Scientist: The target is bacterial large ribosomal subunit protein uL18.

Target sequence: MPNSIESRLRRARQTRAKIAELKVVRLAIHRSNSHIYAQLIDGSGSKVLASASTLEPELRKELPNGGTVTAAAVVGKRVAEKARGLGIETVAFDRSGFKYHGRVKALADAARENGLKF

Starting minibinder sequence: GDPELEGLSPEEKDEVDLFYMMMRDQAARAGEDPFEAVRALAEHLKREVANPDLVRRARRRWLAEQ

Co-folded model of the target and the binder:
């Protein structure tokens, strides 16, 4: 029987191989007190395919406070629309260490409502 | 003190900090070439935001830590 270290390493290799086989785009989220930023990152992890954020000039006009749950939902819808324009339906959600609640959850919910699967 | 934050408004500092955190995370994901990954991210951000100087400041801050 494999030991616990070998079992963990085998599981890690299996997970990594499955991700690579699927070539899944990553939806990565970052937030600050006043802003939230969503990025679509390719399967390699090195190229940003598209993004949406409260920092965009258009959204600054619509959303005077970019640090709200409402603003996060708008960003989630917008990034999902850009993903659809690129033919991207399935993503891996990357919270970047932020907890899944509040603005991060609002963004994720809106992205799902607008066609992203994760 | 961070010299890249001198002379910036609180909102501008918030933006530099956000871009800097994104760069740290991108470097951590990159594997073999974190400098190229951060450079490419910085080029993308400069096209998307109103003030590309804040992106440049964040990258300089990240580079100074390497």
């Amino acid at each position: 029987m494999p030991n616990s270290i070998e079992s963990r390493l085998r599981r890690a290799r299996q997970t990594r191989a499955k991700i690579a086989e699927l070539k899944v785009v990553r939806l990565a989220i970052h937030r600050s007190n006043s802003h939230i930023y969503a990025q679509l990152i390719d399967g390699s992890g090195s190229k940003v395919l598209a993004s949406a954020s409260t920092l965009e000039p258009e959204l600054r006009k619509e959303l005077p406070n970019g640090g709200t749950v409402t603003a996060a939902a708008v960003v989630g819808k917008r990034v999902a629309e850009k993903a659809r324009g690129l033919g991207i339906e399935t993503v891996a959600f990357d919270r970047s260490g932020f907890k899944y609640h509040g603005r991060v959850k609002a963004l994720a919910d809106a992205a799902r409502e607008n066609g992203l699967k994760f | 003190g961070d010299p890249e934050l001198e002379g910036l408004s609180p909102e501008e500092k918030d933006e530099v900090d956000l871009f800097y955190m994104m760069m740290r995370d991108q470097a951590a994901r990159a594997g073999e070439d974190p400098f190229e990954a951060v450079r490419a991210l910085a080029e993308h951000l400069k096209r998307e935001v109103a003030n590309p100087d804040l992106v440049r400041r964040a990258r300089r801050r990240w580079l100074a830590e390497q």

Colleague: The structures and binding effects here are all computed and would need confirming by experiment.

Scientist: Binder Tyr20, in helix 1, and Asp33, in a loop, make no steady target contact. What happens to binding with Tyr20 to Leu and Asp33 to Gly?

Colleague: It likely goes up, so both mutations carry forward. Neither new residue contacts the target steadily, but binder Met21 now rests against target His30 and Phe98, and binder Ala50 against target Arg60, which loses its salt bridge to binder Glu11. The benefit seems indirect, perhaps from the helices settling differently.

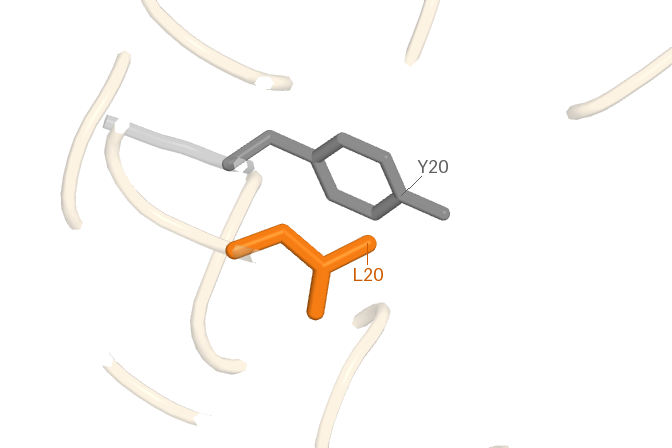
Tyr20 to Leu, old side chain gray and new orange, with no target residue (blue in other close-ups) near enough to draw. In every panel, a dashed line is a polar contact in that particular model; some don't hold up in repeat predictions, and the text doesn't count them.

Scientist: In helix 1, binder Glu15 touches target Leu55 and forms a salt bridge with Arg60, while binder Ala28 has no steady partner. Should Glu15 to Asp with Ala28 to Leu bind worse than the best design so far?

Colleague: Yes, it is predicted to bind far worse. Asp15 only grazes target His35, Leu55 and Arg60, Leu28 finds no partner, and binder Asp14 loses its hydrogen bond to target Ser32. Aspartate keeps the charge but probably lacks the reach.

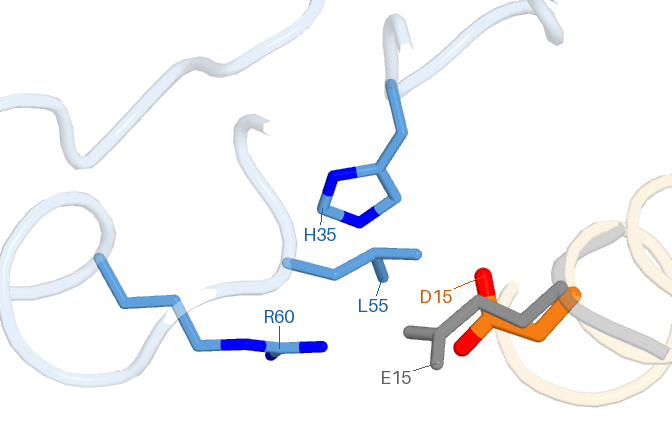
Glu15 to Asp beside target His35, Leu55 and Arg60.

Scientist: Binder Arg29, in helix 1, lies against the like-charged target Arg26. Binder His44, in helix 2, touches target Val48 and hydrogen-bonds to Ser51. Tell me what Arg29 to Tyr and His44 to Phe do to affinity.

Colleague: They lower predicted affinity. Tyr29 meets target Arg16 and Arg26, and Phe44 still touches Val48 and Ser51 but cannot form the hydrogen bond. Binder Gln26 also loses its bond to the target Ser46 backbone. Those losses may outweigh any relief from repulsion.

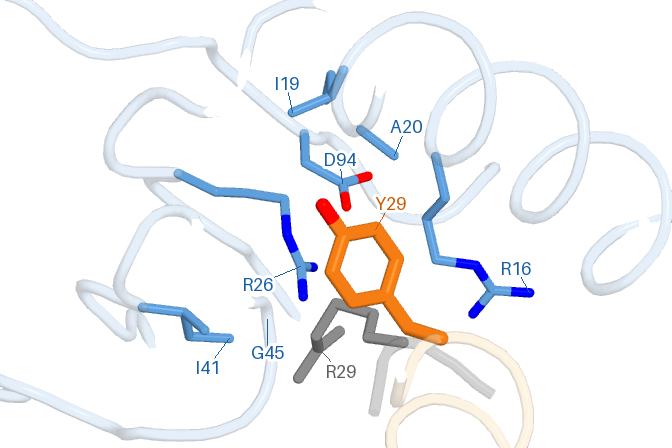
Arg29 to Tyr near target Arg16, Arg26 and Asp94.

Scientist: Binder Gln26, in helix 1, hydrogen-bonds to the target Ser46 backbone, while Leu41, in helix 2, just brushes target Gln39 and Val48. Any binding benefit from Gln26 to Gly and Leu41 to Lys?

Colleague: None, the pair is a large predicted liability. Lys41 hydrogen-bonds to target Gln39, but Gly26 has no steady contact, binder His44 packs less against target Ser51, and binder Ala50 leaves target Arg60. Glycine removes a bonding side chain and may also loosen the helix.

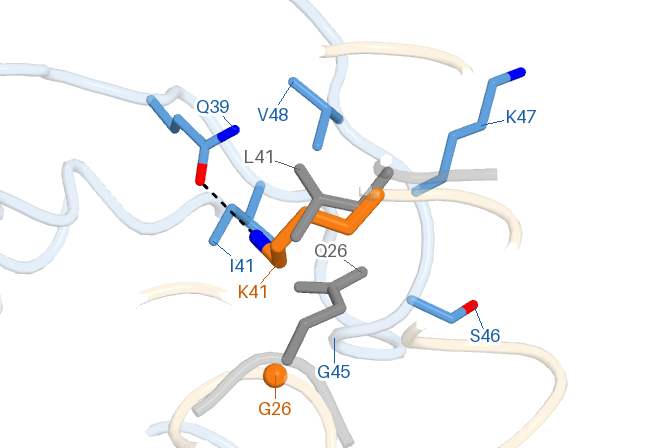
Gln26 to Gly and Leu41 to Lys near target Gln39, Ser46 and Val48.

Scientist: Binder Leu18, in helix 1, nestles against target His30, Arg31 and Ser32, and binder Arg29 against target Arg26. Are Leu18 to Glu and Arg29 to Val tolerated without loss of affinity?

Colleague: No, predicted affinity falls sharply. The variant cannot be placed reliably on the target, so its contacts are unknown. Burying a charge where leucine sat could be costly, though the valine may contribute.

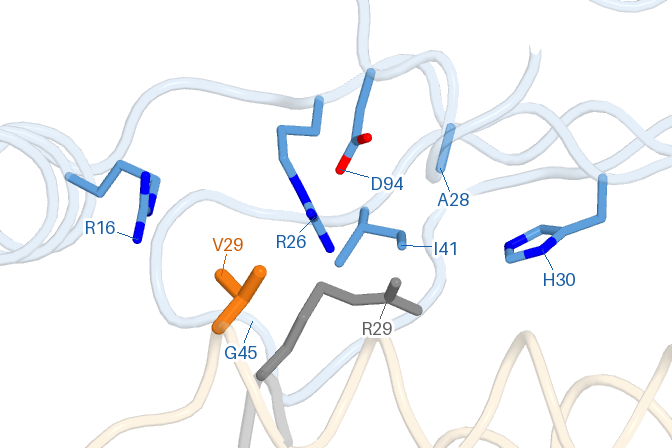
Arg29 to Val near target Arg26, Gly45 and Asp94.

Scientist: Binder Asp25, in helix 1, hydrogen-bonds to target His30. Binder Ala50, in a loop, touches target Arg60 and shares a backbone hydrogen bond with Leu55. What's the verdict on Asp25 to Leu and Ala50 to Glu?

Colleague: Unfavourable, with much weaker predicted binding. Leu25 touches target His30 and Ser96, and Glu50 touches Arg60, but both hydrogen bonds vanish. Binder Met21 also leaves target His30 and Phe98, and binder Met22 leaves target Gln39. The new packing apparently cannot compensate.

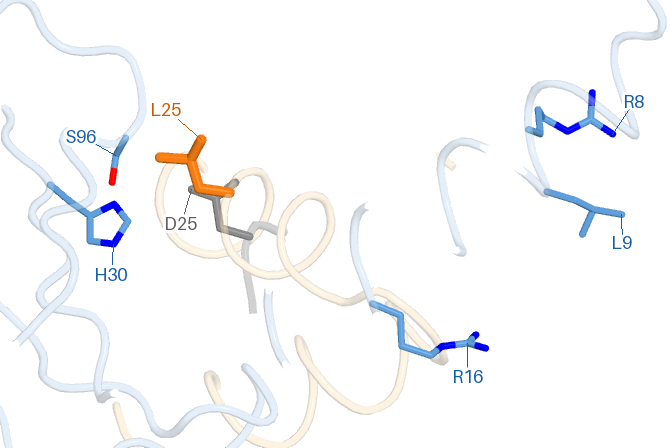
Asp25 to Leu near target Arg16, His30 and Ser96.

Scientist: Binder Asp25 and Gln26 bond to target His30 and the Ser46 backbone, respectively. What happens to binding with Asp25 to Glu and Gln26 to Ala?

Colleague: It likely drops a long way. Glu25 touches His30 without the hydrogen bond, and Ala26 hardly reaches target Gly45. Binder Glu11 gains a hydrogen bond to target His35, but the lost bonds, which probably depend on side-chain length, seem to matter more.

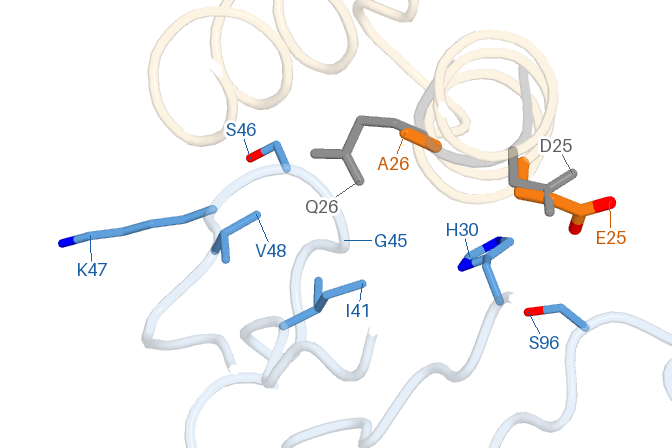
Asp25 to Glu and Gln26 to Ala near target His30, Gly45 and Ser46.

Scientist: Again, binder Gln26 bonds to target Ser46, and binder Arg29 leans on target Arg26. Should Gln26 to Ala with Arg29 to His bind worse than the best design so far?

Colleague: Yes, weaker binding is expected. His29 stays against Arg26, while Ala26 has no steady contact. Losing the hydrogen bond to the target backbone is a plausible cause, though neither mutation appears alone.

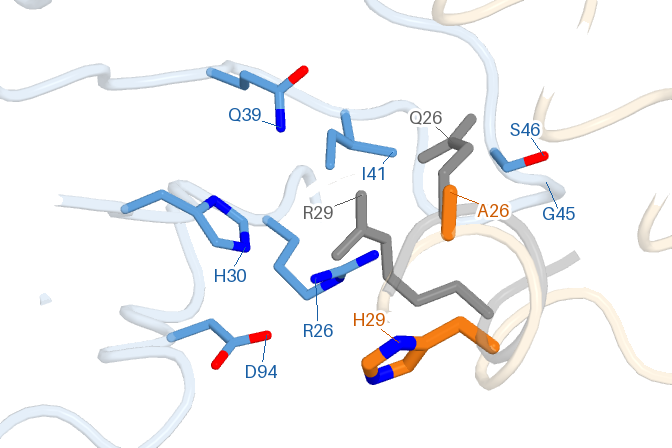
Arg29 to His and Gln26 to Ala near target Arg26, Gly45 and Ser46.

Scientist: Binder Glu48, in helix 2, sits near the like-charged target Glu56, and Val49, in the following loop, touches target Leu55. Tell me what Glu48 to Met and Val49 to Ala do to affinity.

Colleague: They greatly lower predicted affinity, and no dependable bound arrangement emerges. Alanine may be too small to cover Leu55, but there are no contacts to confirm that.

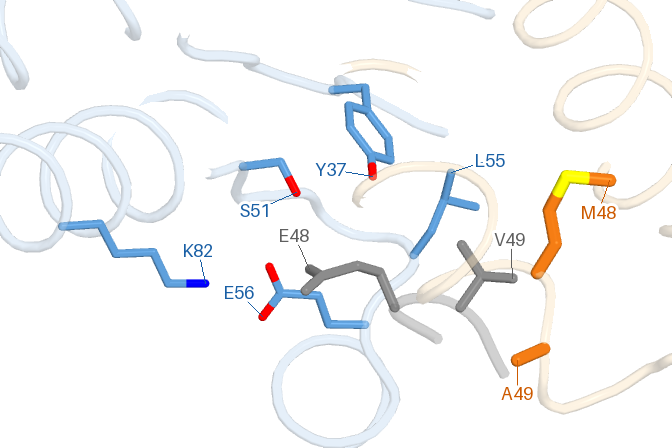
Glu48 to Met and Val49 to Ala, laid onto the earlier pose, near target Tyr37, Leu55 and Glu56.

Scientist: Binder Leu18 covers target His30 through Ser32, and binder Glu48 neighbours target Glu56. Any benefit from Leu18 to Met and Glu48 to Gln?

Colleague: None, they are a predicted liability. Met18 keeps those contacts and adds target His35 and Leu55. Gln48 only skims the target around Glu56, and binder His44 loses packing against target Ser51. The contacts don't clearly explain the decline.

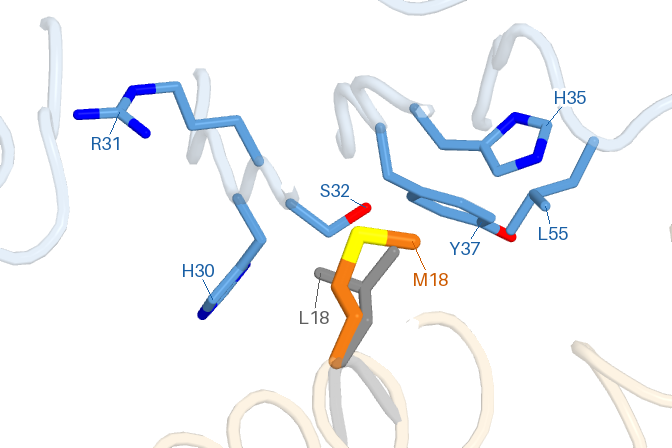
Leu18 to Met near target His30, Arg31, Ser32, His35 and Leu55.

Scientist: In helix 2, binder His44 touches target Val48 and hydrogen-bonds to Ser51, while binder Leu45 rests on target Tyr37. Are His44 to Tyr and Leu45 to Met tolerated without loss of affinity?

Colleague: Yes, predicted affinity even improves greatly, and both carry forward into the best design so far. Tyr44 lies against target Val48 and the target's own Ala50. Met45 only grazes target Tyr37, which binder Phe19 now meets, and binder Ala50 gains target Pro57. The larger ring and rearranged nonpolar packing may fit better, but the mutations' shares cannot be separated.

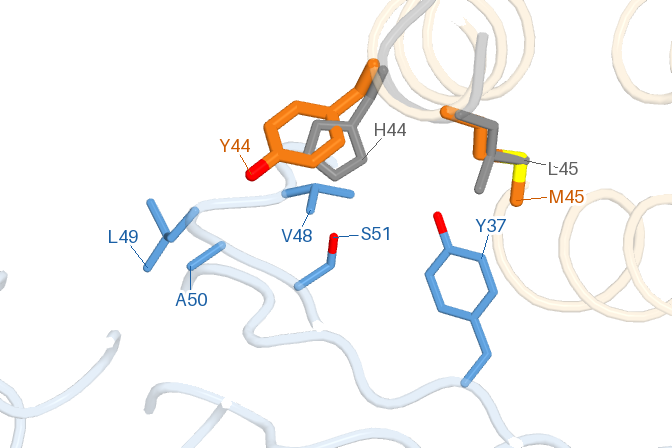
His44 to Tyr and Leu45 to Met near target Tyr37, Val48, Ala50 and Ser51.

Scientist: Binder Asp14, in helix 1, hydrogen-bonds to target Ser32, and binder Glu48 remains near target Glu56. What's the verdict on Asp14 to His and Glu48 to Lys?

Colleague: Unfavourable, with far weaker predicted binding and no trustworthy placement. Lysine might seem suited to Glu56, but histidine could disrupt the Ser32 bond, and removing acids may weaken attraction to this positively charged target.

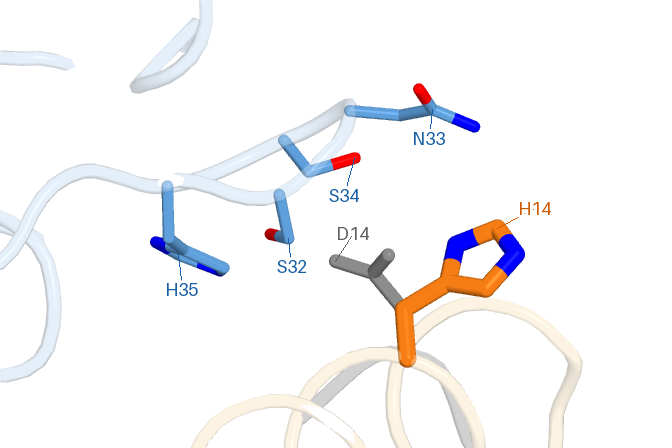
Asp14 to His, laid onto the earlier pose, near target Ser32, Asn33, Ser34 and His35.

Scientist: Binder Arg29 now touches target Arg26 and Gly45. Binder Ala50 touches target Pro57 and Arg60 and bonds to the Leu55 backbone. What happens to binding with Arg29 to Lys and Ala50 to Ile?

Colleague: It likely goes down. Lys29, still near Arg26, forms a salt bridge with target Asp94, and binder Glu48 gains hydrogen bonds to target Tyr37 and Ser51. Ile50 keeps the packing but loses the backbone bond, which, along with Arg29's lost packing, may outweigh those gains.

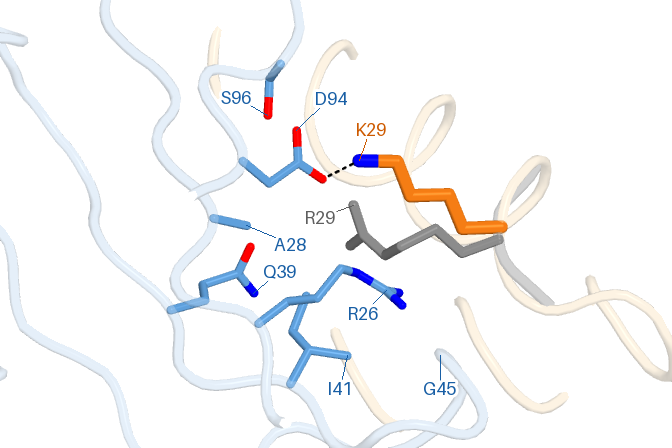
Arg29 to Lys near target Arg26, Gly45 and Asp94.

Scientist: Binder Met45 brushes target Tyr37, while binder Ala50 meets target Leu55, Pro57 and Arg60. Any benefit from Met45 to Arg and Ala50 to Thr?

Colleague: None, the predicted loss is large. Arg45 hydrogen-bonds to target Tyr37, Gln39 and Ser51, and binder Glu48 also bonds to Tyr37 and Ser51. However, Thr50 loses the backbone bond and most of its packing, and binder Phe19, Met22 and Val49 leave target Tyr37, Gln39 and Leu55, respectively. The new polar bonds seem a poor trade.

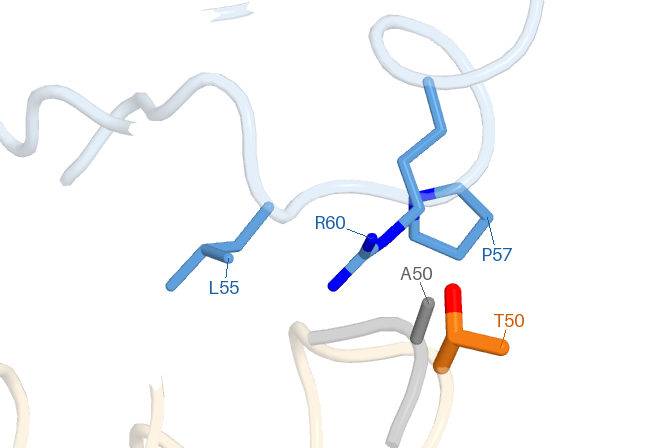
Ala50 to Thr near target Leu55, Pro57 and Arg60.

Scientist: Binder Glu48 faces target Glu56, and binder Val49 touches target Leu55. Should Glu48 to Arg with Val49 to Leu bind worse than the best design so far?

Colleague: Yes, worse in the prediction. Arg48 forms a salt bridge with Glu56 but approaches the positive target Lys82. Leu49 touches target Tyr37, Leu55 and Glu56, and binder Tyr44 and Met45 gain contacts. Yet binder Ala50 loses its backbone bond, and Phe19 and Met22 lose some packing, suggesting the larger residues displace their neighbours.

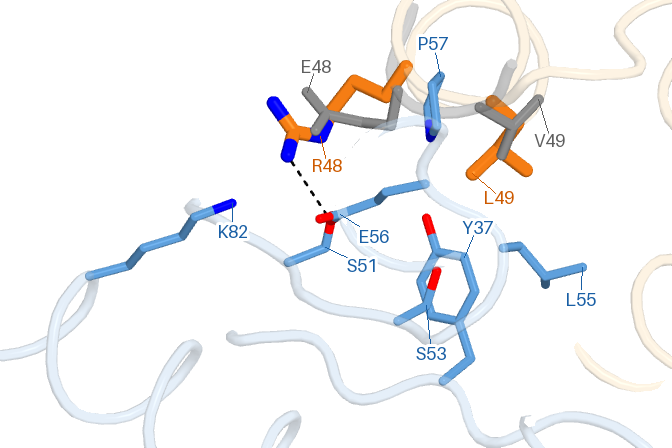
Glu48 to Arg and Val49 to Leu near target Tyr37, Leu55, Glu56 and Lys82.

Scientist: Binder Met22, in helix 1, sits among target His30, Tyr37 and Gln39, with binder Val49 on target Leu55. Tell me what Met22 to Arg and Val49 to Asn do to affinity.

Colleague: They lower predicted affinity steeply, leaving the binding geometry uncertain. Both put polar groups where nonpolar side chains fitted, and stripping water from those groups is probably expensive.

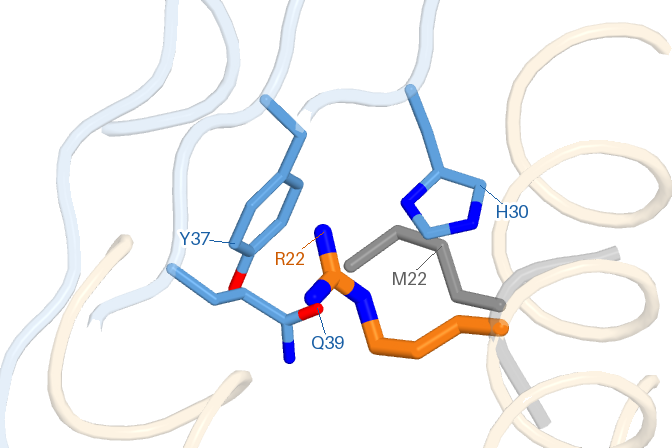
Met22 to Arg, laid onto the earlier pose, near target His30, Tyr37 and Gln39.

Scientist: Binder Leu18 still covers target His30 through Ser32, and binder Arg29 touches target Arg26 and Gly45. Are Leu18 to Lys and Arg29 to Val tolerated?

Colleague: No, much of the predicted affinity is lost, and the complex cannot be modelled with confidence. Either charge at position 18 accompanies a large drop, suggesting a need for nonpolar packing, but both variants also carry Val29, which could be responsible.

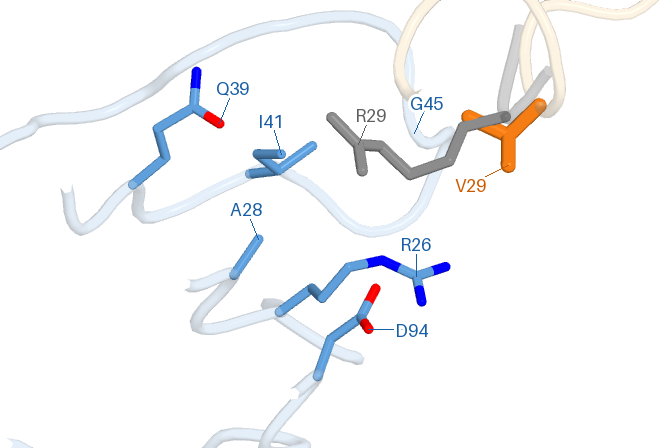
Arg29 to Val, laid onto the earlier pose, near target Arg26, Gly45 and Asp94.

Scientist: Binder Gln26 now bonds to the backbone of target Gly45 and Ser46, and binder Ala50 meets target Leu55, Pro57 and Arg60. What's the verdict on Gln26 to Glu and Ala50 to Val?

Colleague: Unfavourable, with far weaker predicted binding. Val50 preserves alanine's contacts, whereas Glu26 merely brushes Gly45 and Ser46. Unlike glutamine, charged glutamate cannot donate a hydrogen bond to a backbone carbonyl, which may explain the loss.

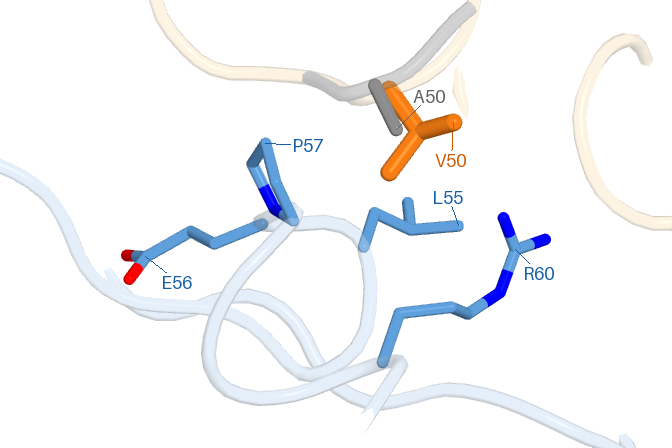
Ala50 to Val near target Leu55, Glu56, Pro57 and Arg60.

Scientist: Which design is best overall?

Colleague: The one combining Tyr20 to Leu, Asp33 to Gly, His44 to Tyr and Leu45 to Met. It is predicted to bind far better than the start, with a confidently modelled interface.

Final sequence: GDPELEGLSPEEKDEVDLFLMMMRDQAARAGEGPFEAVRALAEYMKREVANPDLVRRARRRWLAEQ

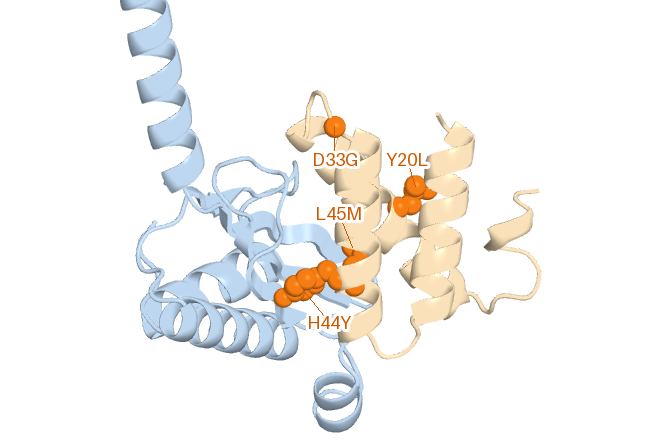
The final complex, target pale blue and binder pale orange, with side chains that differ from the start as orange spheres.

Scientist: What does this target want from a binder?

Colleague: The mutations come in pairs, so single-position preferences are inferences. The predictions favour nonpolar binder residues at Leu18, Phe19, Met21 and Met22, covering target His30, Tyr37, Leu55 and Phe98. Around them, they favour polar groups of suitable reach: Asp14 for target Ser32, Glu15 for target Arg60, Asp25 for target His30, and the Gln26 amide for the target Gly45 and Ser46 backbone. Further along, they favour Arg29 against target Arg26, aromatic Tyr44 against target Val48 and Ala50, accompanied by Met45, and compact binder Val49 and Ala50 holding the loop against target Leu55.

They disfavour charges at binder positions 18, 22 and 45, resizing the acids at 15 and 25, replacing Gln26, and crowding the loop. Even a new salt bridge brings no predicted gain here when established packing and backbone hydrogen bonds are lost with it.